Designing a nanobody against a YolD-like protein

A tyrosine on one of the target's helices meets three consecutive residues of the starting nanobody's CDR3 loop. The target is a YolD-like family protein from Bacillus sp. FSL K6-3431, and the site also offers isoleucines, a methionine, a valine and several charged and polar groups.

Target sequence: MLAVPKPKKARKESKATPKLTEEDYIEIGERISEAYEFESTITITTFRNRKHEKFTGIITGMNAGTKMIDLDTGEIDHIKISVNIIVCAIRKIPVRESGD

Starting nanobody: QVQLQESGGGLVQTGGSLRLSCKASGRTSGINLYAWSRQAPGKQREFVASIFWDSGGTYYSGSVKGRFTVSRDNAKETVYLQMNDLKPEDSAVYYCAASEFFIPFLNAEFWDYWGRGTQVTVSS

A model of the two together, with the target as the first chain:
Amino acid sequence: MLAVPKPKKARKESKATPKLTEEDYIEIGERISEAYEFESTITITTFRNRKHEKFTGIITGMNAGTKMIDLDTGEIDHIKISVNIIVCAIRKIPVRESGD
Amino acid sequence: QVQLQESGGGLVQTGGSLRLSCKASGRTSGINLYAWSRQAPGKQREFVASIFWDSGGTYYSGSVKGRFTVSRDNAKETVYLQMNDLKPEDSAVYYCAASEFFIPFLNAEFWDYWGRGTQVTVSS
Repeated sequence: MLAVPKPKKARKESKATPKLTEEDYIEIGERISEAYEFESTITITTFRNRKHEKFTGIITGMNAGTKMIDLDTGEIDHIKISVNIIVCAIRKIPVRESGD
Repeated sequence: QVQLQESGGGLVQTGGSLRLSCKASGRTSGINLYAWSRQAPGKQREFVASIFWDSGGTYYSGSVKGRFTVSRDNAKETVYLQMNDLKPEDSAVYYCAASEFFIPFLNAEFWDYWGRGTQVTVSS
């Protein structure tokens, strides 16, 4: 009957939908807004279909009608990212590394 | 889907206080994120403060932190902005906004619903 318990689903955090706090949402909004304004490099993490993806680049557009962010990752075609699936954003410091 | 109507604007002296109200009428059950933005003549609309309706959690721009307080009243379906220690640079049209998403973007473009605004003028 209940032969297969559900502890795997409850214990596999990497495959579950992330739970974001209000502080997380605030940080994402700040980082994206500032990266767009200053044209600084940002890494955006998305979660869709039980999978995380990371994209690093320069935000070149924000389209309110489609709720999409355009990201130039250095490829010919820009990446379009739906704001609905963003779970993390990290701004990179543009010039800092001295021998990595 | 939600309609926003601001009130409470007016003329006030430097150092004074005002409370703005934003009545959020219509279907508000799916809308959890509300904000205040303002626009002075010749300037771009700027973020002031946001509130998550369910928790009451807030976030403030640096220019108003410590002087302004955003709050809400569930029964009246109203968001408030209490403005204290007002300065001439706070003079602007204040707009209420709401979003169907959870990220409080500082950019005005990503807010879904807007009120018509209420004028606040702070005299020297």

Residues are numbered sequentially along each chain, not by an antibody scheme. The binder's CDR2 faces target Glu22, Ile26 and Glu30, while CDR3 reaches from that tyrosine, Tyr25, to target Ser33, Met62, Lys67 and Val83. Nothing was measured in a laboratory: the structures are predicted, and each effect is judged by a computed score for the interface. Each design is compared with its parent, the best design so far.

1. Problem: What does p.Leu106Ile do in the binder's CDR3? Solution: It is predicted to be harmful. Both residues lie against target Ser33 and hydrogen-bond to it through the backbone, and isoleucine also touches target Glu30. The contacts do not explain the decline, though branching next to the backbone may suit this loop poorly.

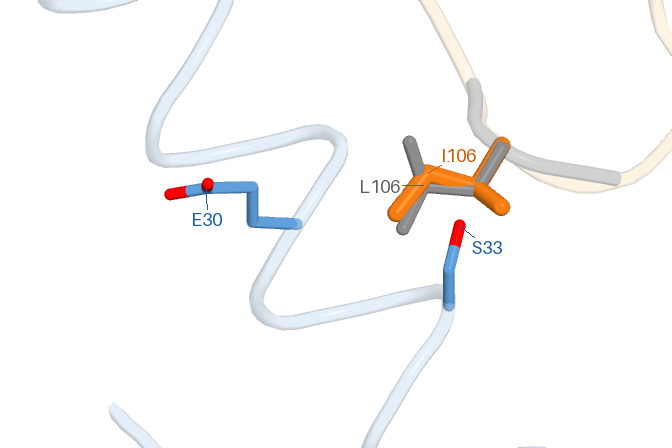
Binder p.Leu106Ile, with the old side chain gray, the new one orange, and target Glu30 and Ser33 blue. These views use one predicted model apiece and draw its polar contacts as dashes; some don't hold up in repeat predictions, and the text doesn't count them.

2. Problem: Does adding a hydroxyl in CDR3 with p.Phe102Tyr matter? Solution: It is predicted to be neutral, and the parent stays. Either ring rests against target Tyr25, and the hydroxyl finds no partner on the target.

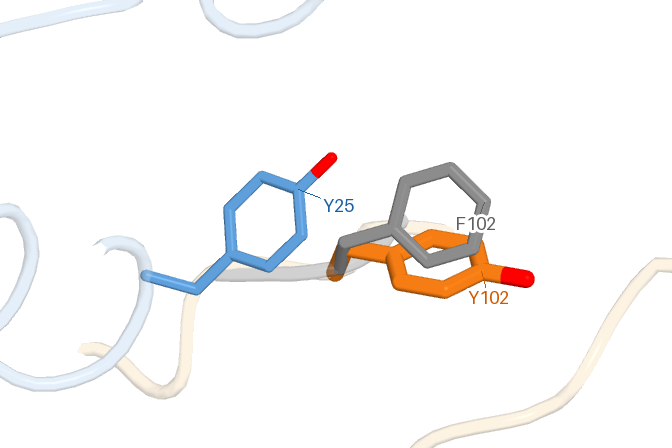
Binder p.Phe102Tyr beside target Tyr25.

3. Problem: How does p.Ser55Asn fare in CDR2? Solution: It is inferior by the score. Asparagine keeps serine's hydrogen bond to target Glu22 and adds packing there, while binder Asn107 stops packing against target Ser33. The larger side chain may shift how the binder sits.

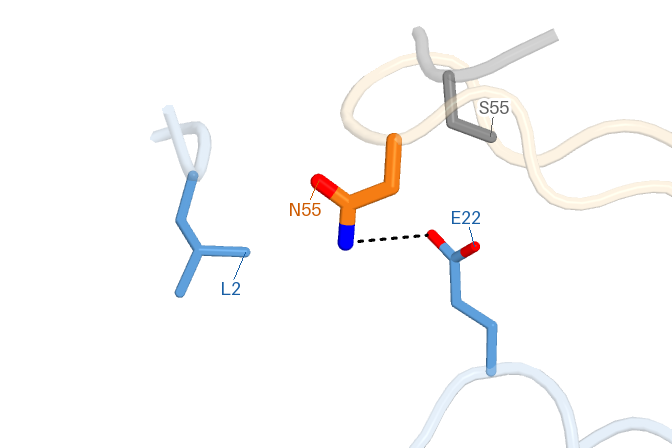
Binder p.Ser55Asn with target Leu2 and Glu22.

4. Problem: What follows from exchanging a CDR3 ring for a positive charge with p.Phe102Lys? Solution: It is expected to enhance affinity, and this design becomes the parent. Lysine lies against target Tyr25, as phenylalanine and tyrosine do, so contacts alone do not explain the gain. Its charge may complement this acidic helix, although no salt bridge appears.

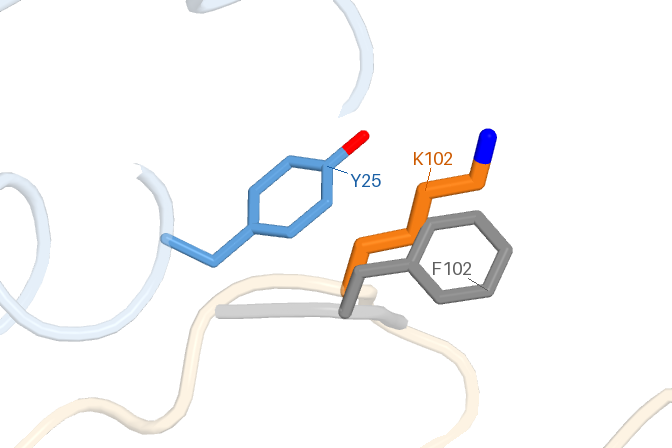
Binder p.Phe102Lys beside target Tyr25.

5. Problem: What is the effect of p.Ile103Tyr, one residue along? Solution: It is predicted to be harmless, but is not carried forward. Tyrosine keeps isoleucine's contacts with target Tyr25 and Ile28, packs against Val83 instead of Ile86, and hydrogen-bonds to the backbones of those two. Losses elsewhere may offset this: binder Tyr59 no longer packs against target Glu30, nor binder Phe110 against target Lys67.

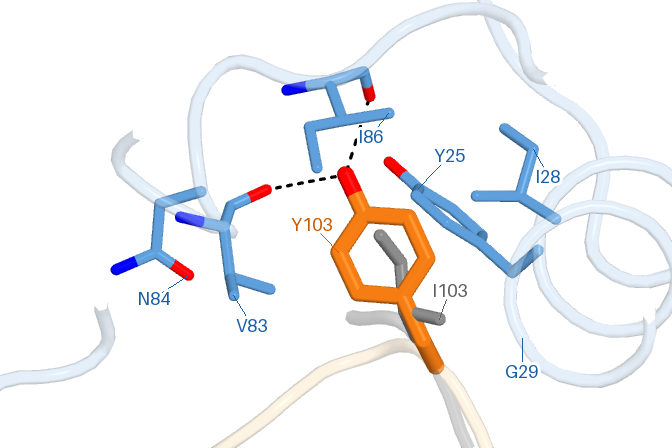
Binder p.Ile103Tyr among target Tyr25, Ile28, Val83 and Ile86.

6. Problem: How does the aliphatic replacement p.Phe52Leu perform in CDR2? Solution: It is predicted to be deleterious. Phenylalanine spans target Glu22 and Ile26, whereas leucine reaches only Glu22. Binder Ile103 also loses target Tyr25, and binder Phe110 loses target Lys67, suggesting that the ring helps seat the wider interface.

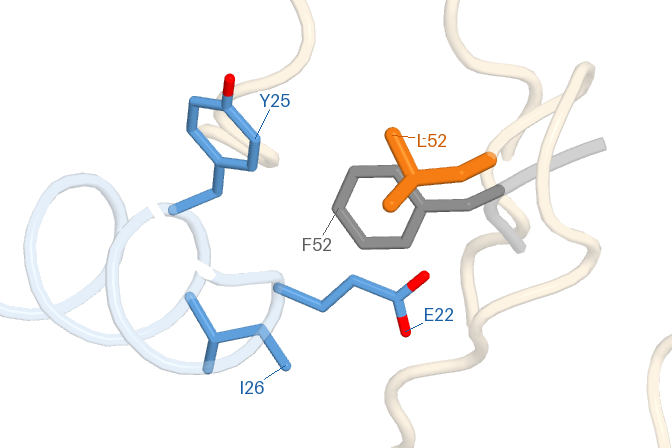
Binder p.Phe52Leu with target Glu22, Tyr25 and Ile26.

7. Problem: What does a positive charge do in CDR3 with p.Leu106Arg? Solution: The design is level with the parent by the score, so leucine stays. Arginine keeps the packing and backbone hydrogen bond at target Ser33, and trades packing against target Glu30 for salt bridges with Glu30 and Glu34. These may only just repay the cost of stripping water from the charges.

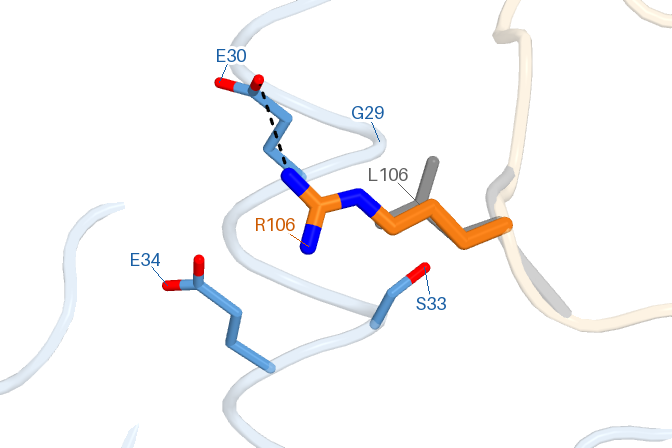
Binder p.Leu106Arg near target Glu30, Ser33 and Glu34.

8. Problem: How does CDR3 respond to the added hydroxyl of p.Phe105Tyr? Solution: The replacement is expected to reduce affinity. Phenylalanine sits among target Ile32, Met62 and Val83. Tyrosine keeps only Val83, hydrogen-bonding to its backbone, while binder Phe52 gains target Tyr25 and binder Phe110 loses target Asn63. The new bond seems a poor exchange for hydrophobic packing.

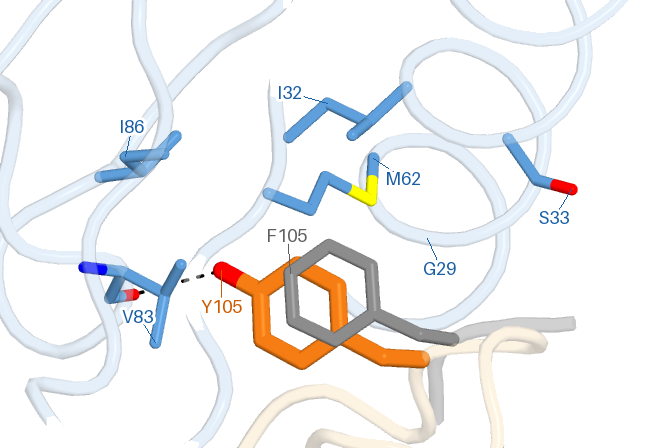
Binder p.Phe105Tyr among target Ile32, Met62 and Val83.

9. Problem: What happens with p.Tyr59Arg in CDR2? Solution: It is predicted to be harmful. Both residues lie against target Ile26 and Glu30, and the hydrogen bond to Glu30 becomes a salt bridge. No lost contact accounts for the result, but a rigid ring may fit this surface better than a flexible chain.

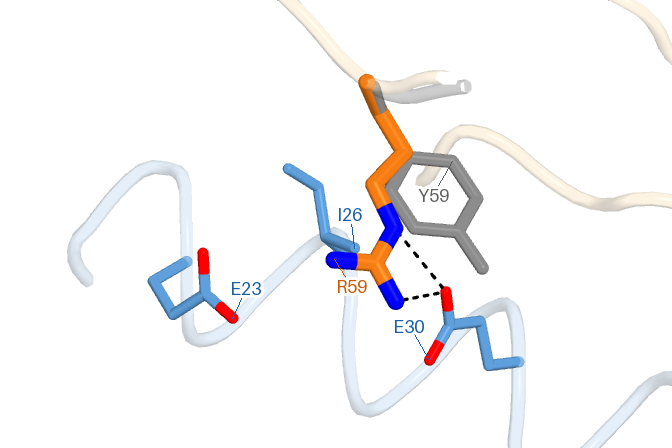
Binder p.Tyr59Arg with target Glu23, Ile26 and Glu30.

10. Problem: How does p.Phe52Lys, placing a charge in CDR2, compare with the parent? Solution: It is inferior by the score. Lysine touches target Glu22 without forming a salt bridge and gives up target Ile26, while binder Phe110 loses target Lys67. An opposite charge nearby apparently cannot make up for the ring.

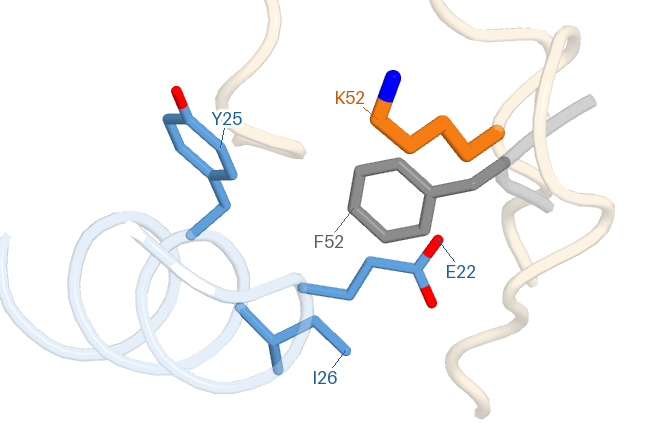
Binder p.Phe52Lys near target Glu22, Tyr25 and Ile26.

11. Problem: What does p.Asn107Tyr do in CDR3? Solution: It is predicted to be strongly deleterious. Tyrosine still lies against target Ser33 and Met62 and reaches Tyr36, but asparagine's hydrogen bond to Ser33 disappears. Binder Leu106 loses target Glu30, and binder Phe110 loses target Ile69 while gaining a backbone hydrogen bond to target Lys67. The bulky ring probably displaces its neighbours.

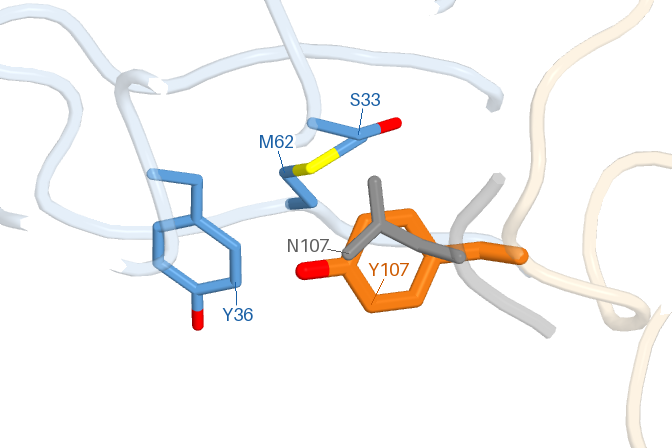
Binder p.Asn107Tyr with target Ser33, Tyr36 and Met62.

12. Problem: What comes of removing a CDR3 side chain with p.Phe101Gly? Solution: The design is superior by the score and becomes the parent, retaining Lys102. Phenylalanine touches target Lys67 and Val83, whereas glycine makes no lasting contact. Binder Tyr59 and Asn107 also lose packing against target Glu30 and Ser33, respectively. The contacts leave the gain unexplained; perhaps glycine lets the loop adopt a less strained shape.

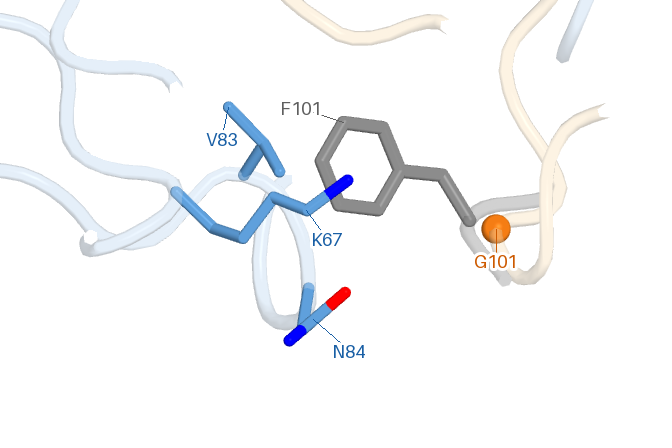
Binder p.Phe101Gly near target Lys67, Val83 and Asn84.

13. Problem: How does this parent take p.Phe52Ile in CDR2? Solution: The replacement is expected to reduce affinity greatly. Isoleucine keeps both target Glu22 and Ile26, while binder Tyr59 regains packing against target Glu30 and binder Glu109 loses target Met62. Since the partners at position 52 are unchanged, the ring's flat shape may be what matters.

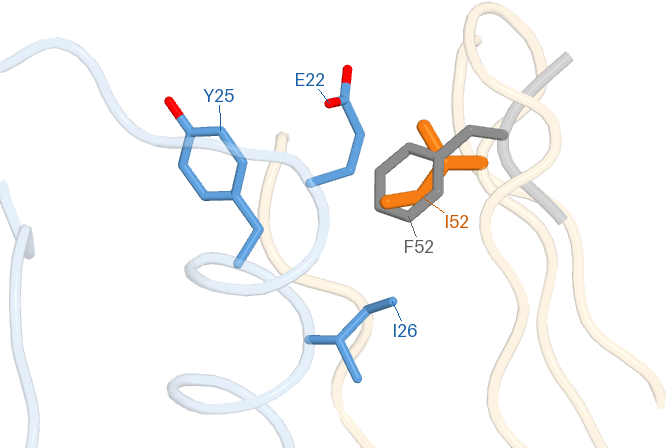
Binder p.Phe52Ile beside target Glu22, Tyr25 and Ile26.

14. Problem: And p.Phe52Val, at the same position? Solution: It is far inferior by the score. Valine retains target Glu22 but loses Ile26. Like isoleucine, it branches next to the backbone, which may explain why both cost their parent more than leucine does.

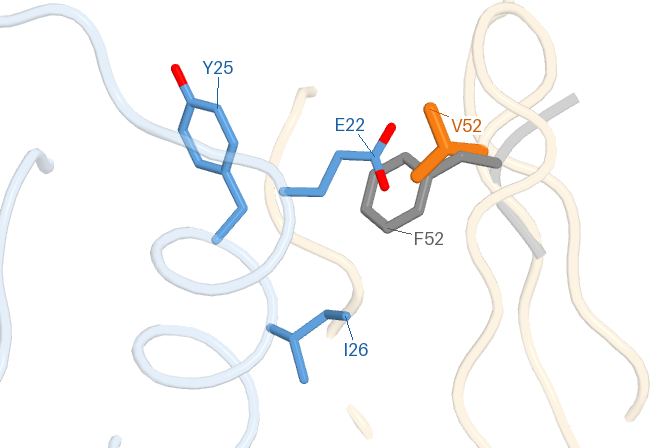
Binder p.Phe52Val with target Glu22, Tyr25 and Ile26.

15. Problem: What results from freeing the CDR3 backbone with p.Pro104Met? Solution: It is predicted to be neutral, and proline stays. Proline rests on target Tyr25 and Ile26. Methionine keeps Ile26 and exchanges the Tyr25 packing for a hydrogen bond between the two backbones, which may compensate. Binder Tyr59 gains packing against target Glu30, and binder Phe110 loses target Asn63.

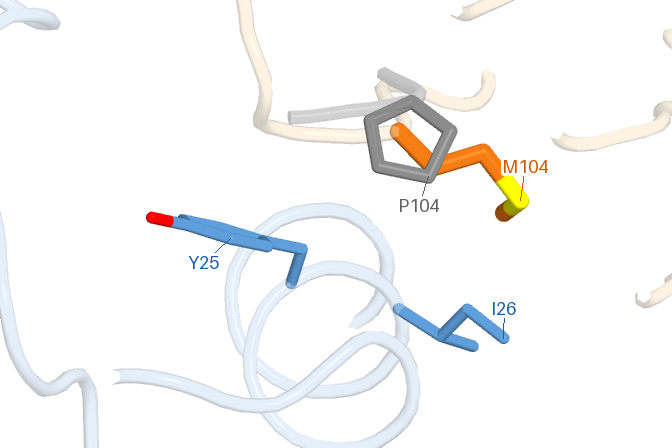
Binder p.Pro104Met beside target Tyr25 and Ile26.

16. Problem: How does an aromatic ring fare there, with p.Pro104Phe? Solution: It is predicted to be very harmful. Phenylalanine keeps target Ile26 but loses Tyr25, without methionine's hydrogen bond in return. Binder Leu106, Glu109 and Phe110 lose target Glu30, Met62 and Asn63, respectively, suggesting that the ring disturbs much of the loop.

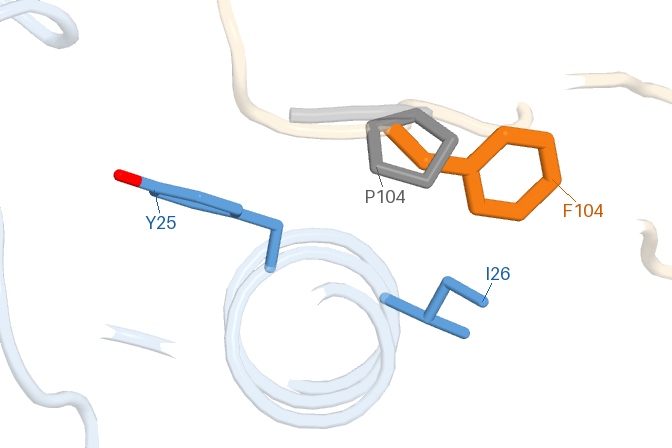
Binder p.Pro104Phe beside target Tyr25 and Ile26.

17. Problem: What does the polar replacement p.Phe52Asn do in CDR2? Solution: It is expected to reduce affinity sharply. Asparagine keeps target Glu22 but not Ile26. Binder Asn107 and Glu109 both leave target Met62, though Asn107 regains packing against target Ser33. A small amide seems a poor substitute for a broad nonpolar face.

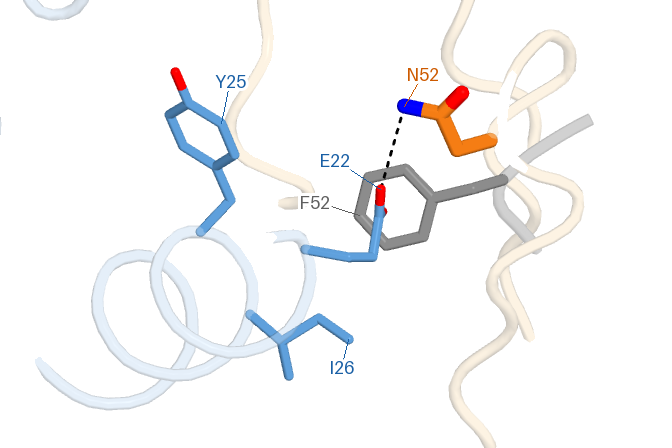
Binder p.Phe52Asn near target Glu22, Tyr25 and Ile26.

18. Problem: Does exchanging a hydroxyl for a methyl with p.Thr58Val matter in CDR2? Solution: It is predicted to be harmless, and the parent is unchanged. Both residues only graze target Ile26, so the interface probably has little to gain or lose.

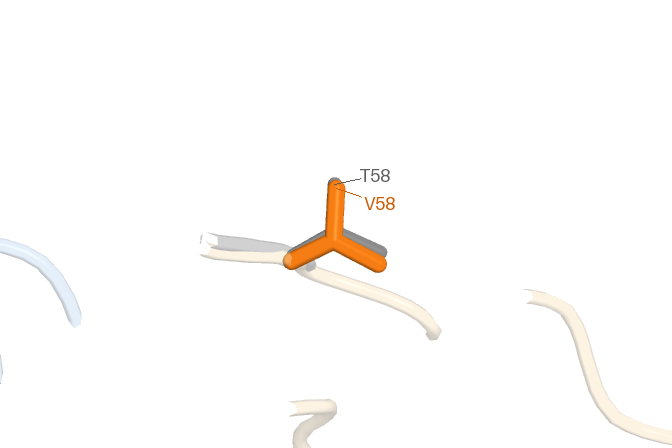
Binder p.Thr58Val, with no target residue near enough to draw.

19. Problem: What is the effect of adding a hydroxyl in CDR2 with p.Phe52Tyr? Solution: It is predicted to be deleterious. The ring still spans target Glu22 and Ile26, but binder Glu109 moves from target Met62 to Ala64, and binder Phe110 loses target Asn63. The local contacts offer no explanation; the hydroxyl may nudge the whole binder.

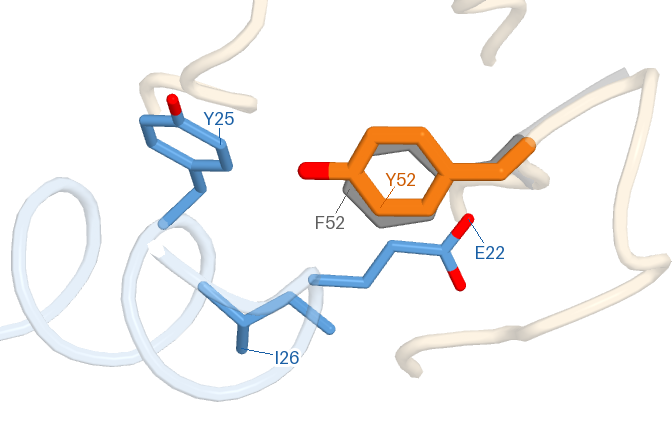
Binder p.Phe52Tyr with target Glu22, Tyr25 and Ile26.

The best design overall is design 12, which carries p.Phe101Gly + p.Phe102Lys and is far superior to the start by the score. Its interface is predicted with confidence.

Final nanobody: QVQLQESGGGLVQTGGSLRLSCKASGRTSGINLYAWSRQAPGKQREFVASIFWDSGGTYYSGSVKGRFTVSRDNAKETVYLQMNDLKPEDSAVYYCAASEGKIPFLNAEFWDYWGRGTQVTVSS

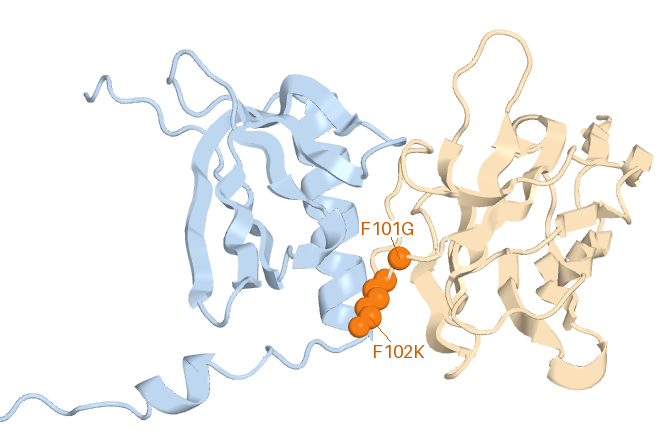
The final complex, with the target pale blue, the binder pale orange and the changed side chains as orange spheres.

In the binder's CDR2, the predictions favor phenylalanine at 52, across target Glu22 and Ile26, over every replacement tried. They also prefer small Ser55 and aromatic Tyr59, which hydrogen-bond to target Glu22 and Glu30, respectively.

In CDR3 they favor glycine at 101, lysine at 102 beside target Tyr25, nonpolar Phe105 against target Ile32 and Val83, and compact Asn107 by target Met62. Binder Ile103, Pro104 and Leu106 cover the helix and tolerate tyrosine, methionine and arginine, respectively. Binder Phe110 covers the patch around target Met62, Ile69 and Val83, and binder Asp112 forms a salt bridge with target Lys67, though neither is tested by replacement.

The predictions argue against aromatic bulk at binder positions 104 and 107, ring hydroxyls at 52 and 105, and branching next to the backbone at 52 and 106. New salt bridges to target Glu30 bring no predicted gain, so preserving the shape of the fit appears more useful here than adding polar bonds.